# A minibinder against L-aspartate-beta-decarboxylase

The binder covers a patch of L-aspartate-beta-decarboxylase, from Pseudomonadota, where a helix ends beside the exposed edge of a beta strand. Nonpolar side chains fill the middle of the patch, and charged ones line its rim. The starting design, an 81-residue minibinder, lays two helices across this surface and pairs a strand with the target's edge.

Target: MDLEDNYKEACKRIIRERFNTLYENMGITVEEDKDRVDYYTLLELDTLGGKLYGDEFVEWFKASNKGKDFLFRLAHETGVILLPGKGFDVVHASVRVSLANLTHHEYELIGRETRRVLDEYFQEFMAQ

Starting binder: MSYIEELRRRLMETDDEEEFLELLVEIAIDRAEETGGELIVVAGDDDNPGYVVVRREDGRIVYSSNSSPLAAIVREARRRR

A model of the two together, with the target as the first chain:
């Protein structure tokens, strides 16, 4: 393996570690294509909510159009700012997380705080 | 109406992505100043590859960024404080 291949494999390993750190700190198992490396991940809040809390929560979350409110609550309660999905897609509760730019601590923080805010919505769903 | 309630209202009403991001940054800076918490801004895609990380260290706001349009948004939000 030449030097360029070693560099490419090291980059893939770092990105995969950040991906794993993010999702492990949300307490979520995500299947991924081991041969594909993306420098960002899309957090589909509907999909995550379904995995964590089930379909009835997802129906409630979507009907309430909570995408903008999720971003507000995350910023206000935690200091984490995530961008809406491509094309300013706050309606579909999709957010982007770059895996290229942050430290390990920051991916731990983003994962943990995203889960905490989702859990708050679940408590609201259960209290209705 | 409190300052944070006004920021939330503007955030929910705007259809302008730049204004939306400015409001999110202002909300998070307000929190960081009140609580001493960290502020983490995560951004990046093909059209907006930059990012800003704003942290509180020893009671001060310290920020790092690349030179992206997002950094200008963060600076403007801080200036209005």
């Amino acid at each position: 393996m030449d030097l360029e291949d070693n560099y490419k494999e090291a980059c893939k390993r770092i990105i995969r570690e950040r991906f794993n750190t993010l999702y492990e700190n949300m307490g979520i198992t995500v299947e991924e294509d081991k041969d594909r490396v993306d420098y960002y991940t899309l957090l589909e809040l509907d999909t995550l909510g379904g995995k964590l809390y089930g379909d009835e929560f997802v129906e409630w979350f979507k009907a309430s159009n909570k995408g903008k409110d999720f971003l507000f609550r995350l910023a206000h309660e935690t200091g984490v700012i995530l961008l809406p999905g491509k094309g300013f897609d706050v309606v579909h509760a999709s957010v982007r997380v770059s895996l290229a730019n942050l430290t390990h601590h920051e991916y731990e923080l983003i994962g943990r705080e995203t889960r905490r805010v989702l859990d708050e919505y679940f408590q609201e769903f259960m209290a209705q | 109406m409190s300052y944070i309630e006004e920021l939330r209202r503007r955030l929910m009403e705007t259809d302008d992505e730049e204004e939306f991001l400015e409001l999110l940054v202002e909300i998070a800076i307000d929190r960081a100043e009140e609580t001493g918490g960290e502020l983490i801004v995560v951004a990046g895609d093909d059209d907006n590859p930059g990012y800003v990380v704003v942290r509180r260290e020893d009671g001060r706001i310290v920020y790092s960024s690349n030179s992206s349009p997002l950094a200008a948004i963060v600076r403007e939000a801080r200036r209005r404080r």

All structures and changes in binding described here are computed, and none has been checked by experiment. Each step applies a set of swaps to the incumbent, the best design so far, and is compared with it. Swapped residues always belong to the binder.

## The helical face and the strand edge

Step 1, L11→W/F20→L/R31→H, is predicted to weaken binding. In the binder's first helix, W11 adds contacts with target K68 and L71. In the second, however, F20 spans target K68, L71, P84, F88 and V90, whereas leucine only grazes K68. H31 also gives up arginine's hydrogen bonds to the target backbone at H76 and E77. These losses plausibly outweigh what tryptophan adds.

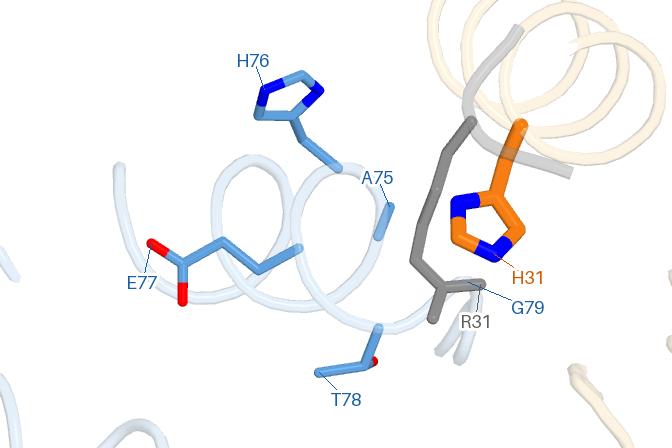
R31→H beside target H76, E77, T78 and G79, with the old side chain gray, the new one orange and target residues blue. Throughout, dashed lines are the polar contacts of just the one model drawn; only those that persist from model to model count as bonds in the text.

Predicted affinity is also lower in step 2, E38→K/I40→Y. Binder E38, in a loop, hydrogen-bonds to target H105, while lysine finds no lasting partner. On the first strand, Y40 still meets target L109 but loses the backbone pairing that I40 makes with G79 and I81. The binder shifts, suggesting that this pairing helps fix its position.

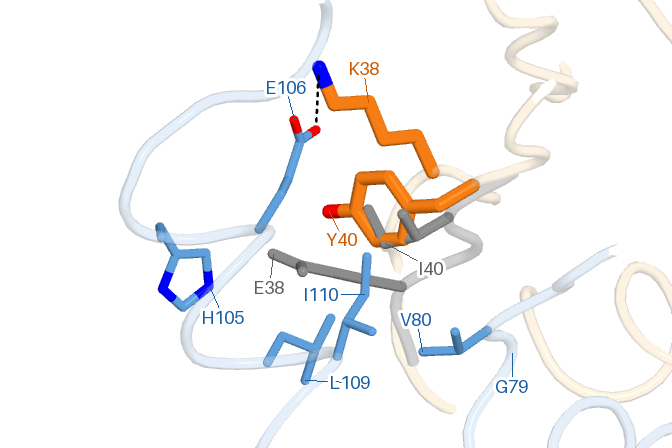
I40→Y and E38→K near target G79, H105, E106 and L109.

Step 3, E17→L/E38→I, is predicted to be tolerated, with essentially no change. In the binder's second helix, position 17 trades contact with target F88 and a salt bridge to R96 for nonpolar contact with P84. I38 loses the H105 hydrogen bond and only brushes target T78 and G79. The polar bonds may be dispensable, or the new contact may offset them. The starting design stays.

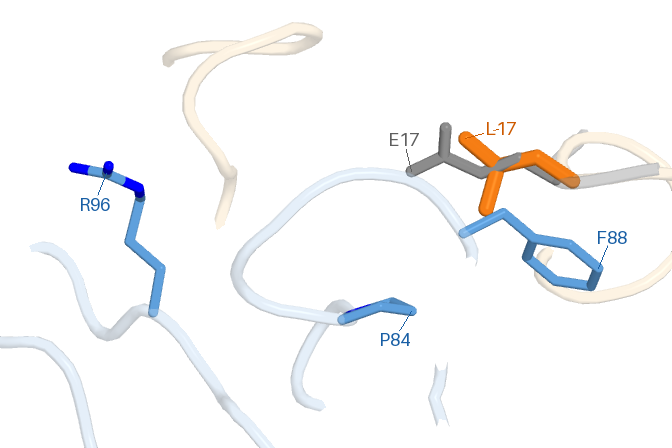
E17→L near target P84, F88 and R96.

With R31→Q/V42→L, step 4 brings a large predicted loss. Q31 still bonds to the target backbone but lacks a positive charge, which generally suits the carbonyl oxygens at a helix's end. On the binder's strand, L42 keeps its pairing with target I81 but exchanges V97 and S98 for I110. These modest changes do not clearly explain so large a drop.

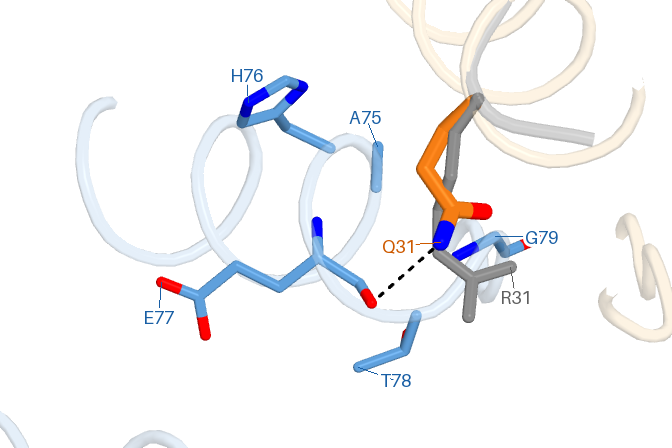
R31→Q beside target H76, E77, T78 and G79.

## The charged rim and the adjoining loops

Step 5, E17→L/S64→R, is predicted to be advantageous and becomes the incumbent. Binder L17 now rests against both target P84 and F88, nonpolar rings well suited to leucine. On the third strand, where serine has no stable contact, R64 forms a salt bridge with target E106 as binder R55 loses its own. Step 3 hints that arginine contributes, but it also changes position 38, so neither swap is isolated.

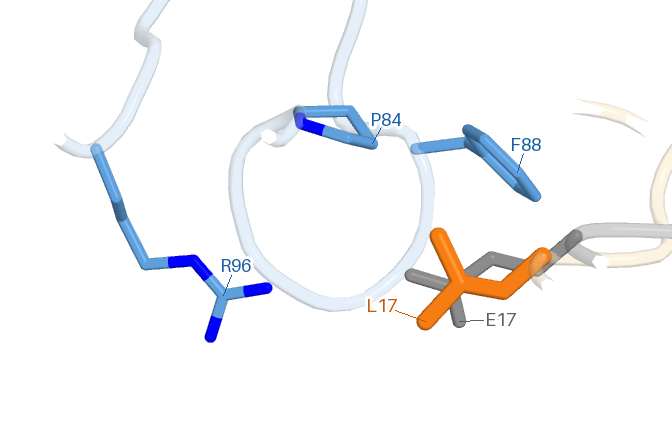
E17→L with target P84, F88 and R96.

L17→F/G44→D underperforms in silico in step 6. F17 keeps target F88 but leaves P84. In the loop after the binder's first strand, the backbone hydrogen bond of position 44 moves from target S98 to R96, and neighboring binder D45 loses its salt bridge to R96. Glycine's flexibility may matter to this loop.

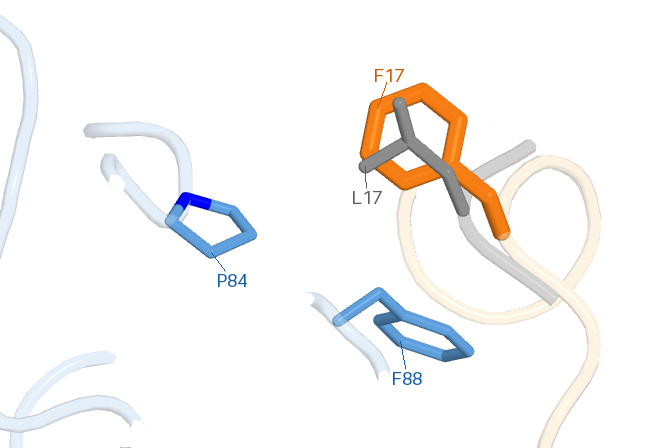
L17→F beside target P84 and F88.

Step 7, F20→Y/V42→Q/D45→W, is predicted to be severely damaging. Y20 preserves the phenylalanine's contacts. Q42 gains hydrogen bonds to target S98 and N101 but loses side-chain contact with nonpolar I81, L82 and I110. W45 abandons the R96 salt bridge and finds nothing in return. Placing an amide among nonpolar groups is one likely cost.

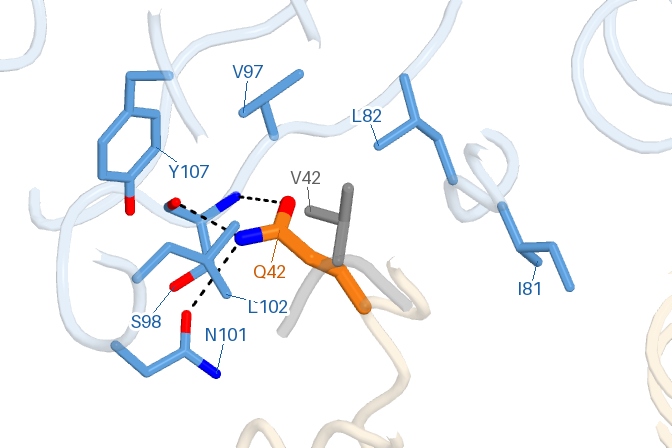
V42→Q among target I81, L82, V97, S98, N101 and L102.

Predicted affinity is much lower for step 8, R31→H/V53→Q. H31 touches the same target residues as arginine, with its hydrogen bond moving from the backbone of E77 to that of H76. On the binder's second strand, Q53 loses valine's contact with target E106, and binder R64 loses its bridge to that residue. The damage could arise at either site.

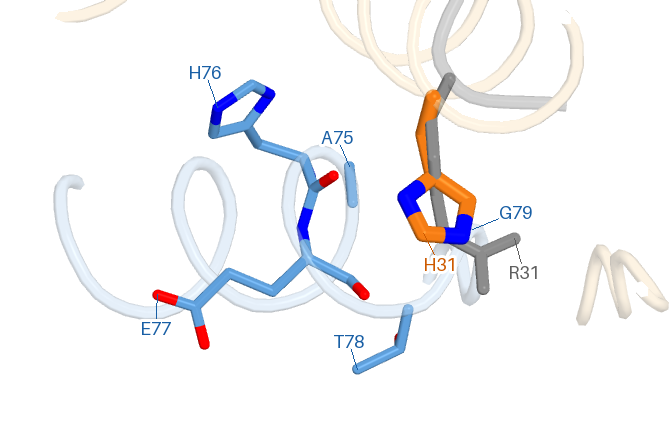
R31→H against target H76, E77, T78 and G79.

## Where the target's helix meets its strand

Step 9, I27→Y/R31→S/V41→I, is predicted to weaken binding sharply. In the binder's second helix, Y27 keeps target F72 and H76 but loses A75, and short S31 reaches only H76, leaving E77, T78 and G79. On the strand, I41 gains backbone pairing with target G79 and I81. The thinner coverage of the helix end is the likelier liability.

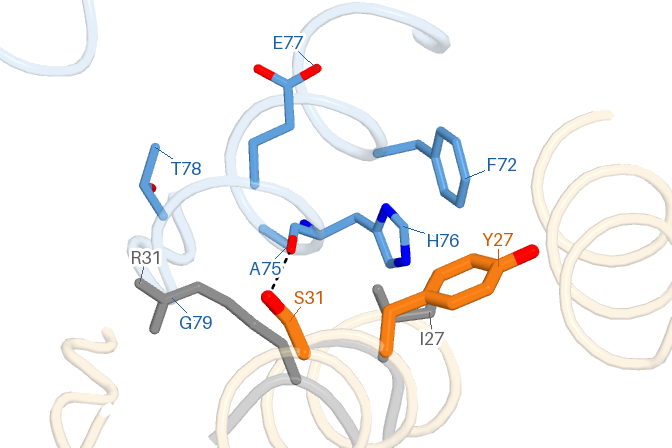
R31→S and I27→Y along target F72, A75, H76, E77, T78 and G79.

A predicted loss follows M12→I/L17→I/D45→E in step 10. In the binder's first helix, I12 keeps a backbone bond to target K68 but loses methionine's contact with D69. I17 meets the same partners as leucine. E45, despite its unchanged charge, no longer bridges to target R96, a reminder that a salt bridge depends on geometry too.

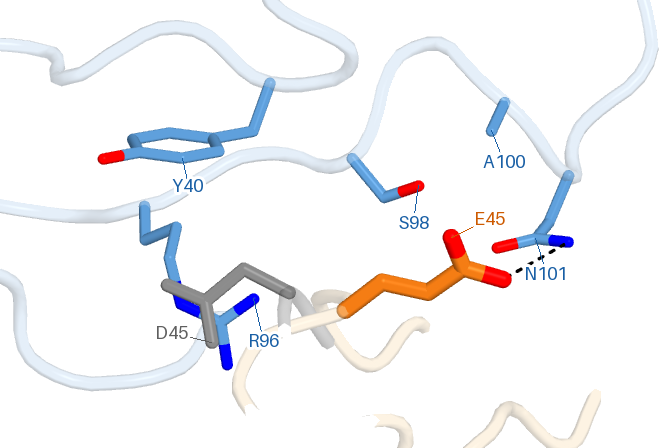
D45→E near target Y40 and R96.

In step 11, I40→T/V53→A lowers predicted affinity. T40 loses the backbone pairing with target G79 and I81 and barely reaches L109, while A53 no longer contacts target E106. Both swaps remove nonpolar bulk from the binder's sheet, which may loosen its seating.

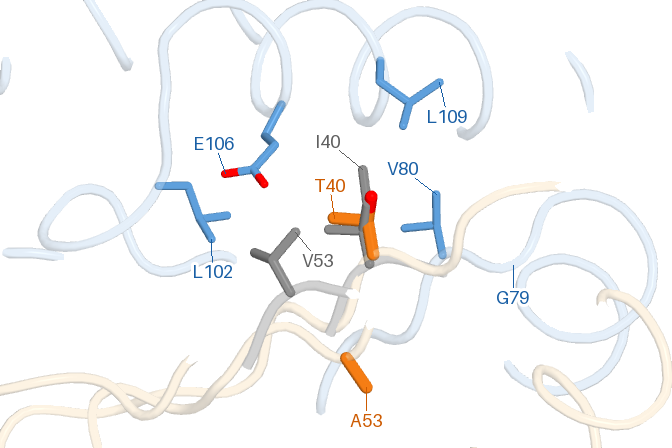
I40→T and V53→A near target G79, L102, E106 and L109.

Step 12, R8→Q/A28→F, underperforms badly in silico. In the first helix, Q8 keeps target F72 but loses the salt bridge to D69. In the second, A28 fits close against target G79 and I81, whereas phenylalanine only skims them. Binder L24 and V25 also lose contact with target L71 and I81, respectively, as though the ring props the helix away.

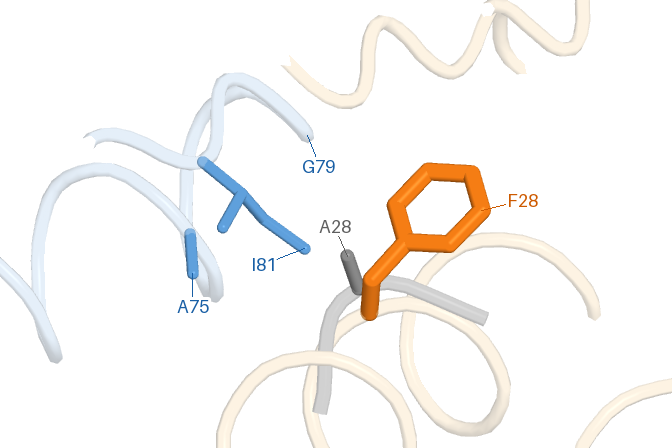
A28→F beside target A75, G79 and I81.

## The paired strand and its surroundings

Step 13, L17→F/G37→Q/A43→L, is predicted to strengthen binding and becomes the incumbent. F17 meets target L83 in place of P84 and keeps F88. Loop position 37 has no lasting contact before or after. Where A43 hardly reaches the target, L43 pairs with the backbone of I81 and settles against L82, V97 and L102.

Binder V42 previously holds that role, and V41 now makes the backbone bonds once made by I40, so the strand appears to have slid by one residue. Leucine is an attractive explanation for the gain, though it is not tested alone.

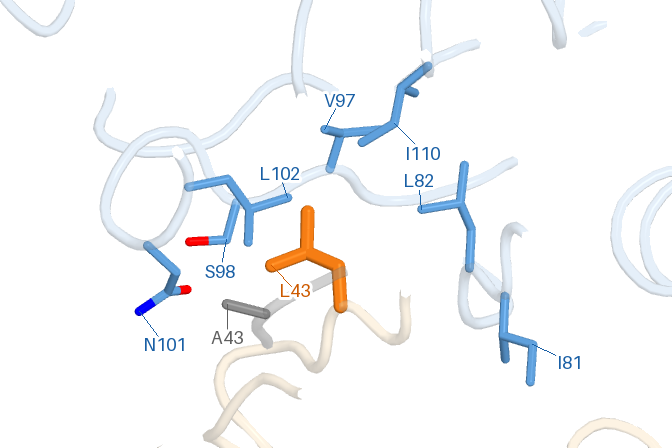
A43→L among target I81, L82, V97, L102 and I110.

I27→Q/V41→T gives a steep predicted loss in step 14. Q27 retains target F72, A75 and H76 and even adds hydrogen bonds. T41, however, loses the backbone pairing with target G79 and I81, and the binder shifts. Both swaps put polar groups in place of nonpolar ones, and the new bonds may not repay the cost of shedding water.

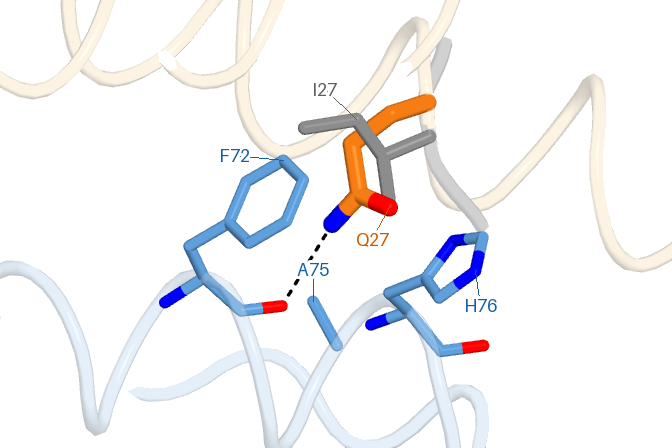
I27→Q against target F72, A75 and H76.

Step 15, D16→M/A28→F/V41→Y, is predicted to be strongly damaging. Loop position 16 remains at the fringe of target F88. F28 keeps contact with target I81, but binder V25 loses it, as in step 12. Y41 forfeits the strand pairing and only grazes target I81 and L102. The rings may be too bulky for this junction.

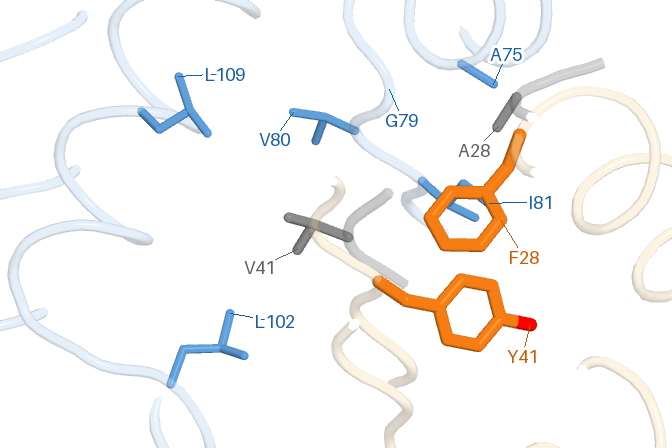
V41→Y and A28→F around target A75, G79, I81 and L102.

For D15→N/F17→V/L43→R, step 16, predicted affinity is far lower. Loop residue 15 stays marginal, and the smaller V17 loses target L83. R43 gives up both the I81 pairing and the contacts with target L82, V97 and L102, merely brushing R96. A charged side chain is probably a poor match for that nonpolar pocket.

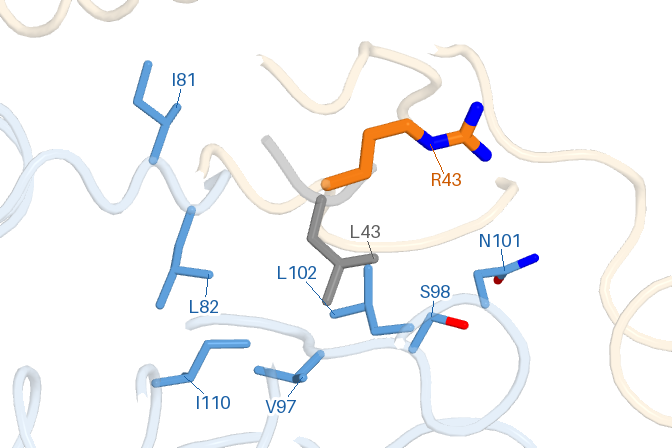
L43→R near target I81, L82, V97 and L102.

Step 17, G44→D/Y51→L, produces a large predicted loss. D44 makes fuller contact with target S98 than glycine does, but binder D45 parts from R96, as with the same swap in step 6. On the second strand, L51 loses tyrosine's contacts with target N101 and L102. A strained loop and the missing ring could both contribute.

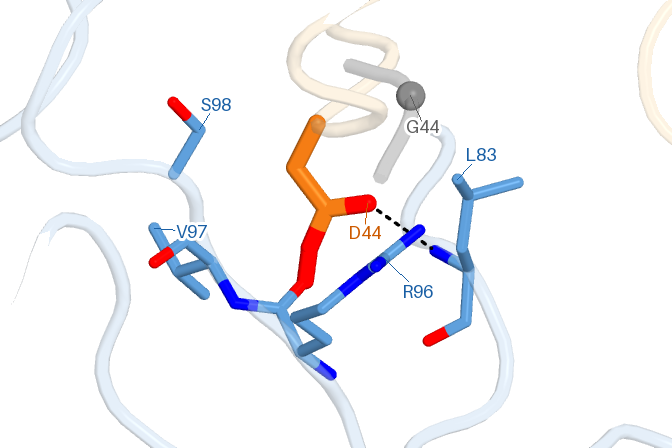
G44→D near target L83, R96, V97 and S98.

V41→I/R64→Y outperforms in silico in step 18 and becomes the incumbent. I41 keeps the pairing with target G79 and I81 and extends to E106 and I110. Binder L43 adds a backbone bond to target L83 and contact with I110. Y64 has no stable target contact, so the gain comes despite losing the E106 salt bridge. A better-seated strand is a plausible cause, and the same isoleucine in step 9 may have been masked by its companion swaps.

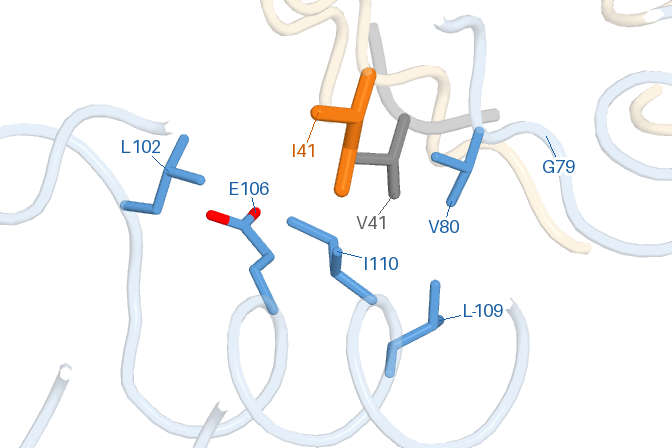
V41→I near target G79, L102, E106 and I110.

Step 19, L24→E/R31→Q/Y51→Q, is predicted to weaken binding greatly. In the second helix, E24 puts a charge where leucine meets nonpolar target I81. Q31 retreats to target H76, losing the backbone bonds to E77 and T78. Q51 keeps target N101 and adds a hydrogen bond, but binder I41 and L43 each lose part of their strand pairing. The disruption seems to spread beyond the swapped sites.

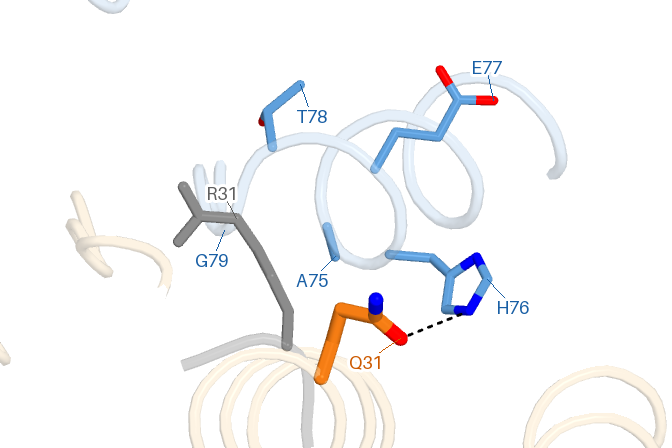
R31→Q near target H76, E77, T78 and G79.

## The interface as a whole

The best design is that of step 18. It carries E17→F/G37→Q/V41→I/A43→L/S64→Y relative to the start and far outperforms it in silico, with a confidently modelled interface.

Final binder: MSYIEELRRRLMETDDFEEFLELLVEIAIDRAEETGQELIIVLGDDDNPGYVVVRREDGRIVYYSNSSPLAAIVREARRRR

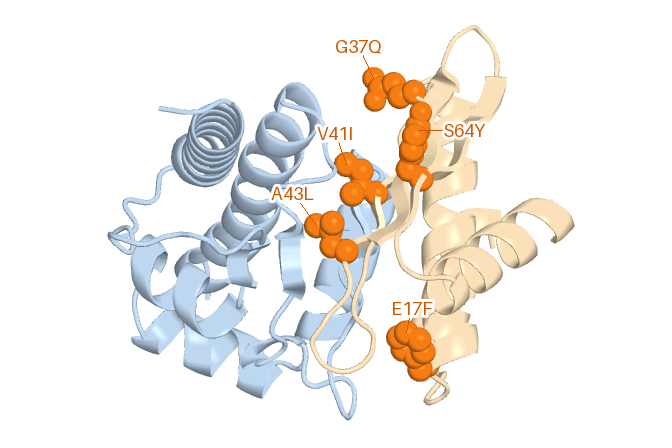
The final complex, with the target pale blue, the binder pale orange and side chains that differ from the start as orange spheres.

Because swaps always come in groups, preferences at single positions remain inferences. Above all, the predictions favor a binder strand paired with target G79, I81 and L83. Isoleucine at binder position 41 and leucine at 43 suit it, covering target L82, V97 and I110. The following loop, with G44 and a run of aspartates, adds backbone bonds and a salt bridge to target R96.

On the helices, the predictions favor nonpolar side chains at binder 17, 20, 24 and 27, facing target L71, F72, A75, I81, L83, P84 and F88. They also favor a small residue at 28, arginine at 31 for the carbonyls ending the target's helix, and retention of binder R8 opposite D69 and Y51 beside N101.

The changes to avoid are those that recur in predicted losses: polar or charged groups against the nonpolar center, bulky rings at 28, 40 or 41, aspartate at 44, and shorter replacements for R31. In these models, extra side-chain hydrogen bonds do not rescue a design that loses its strand pairing.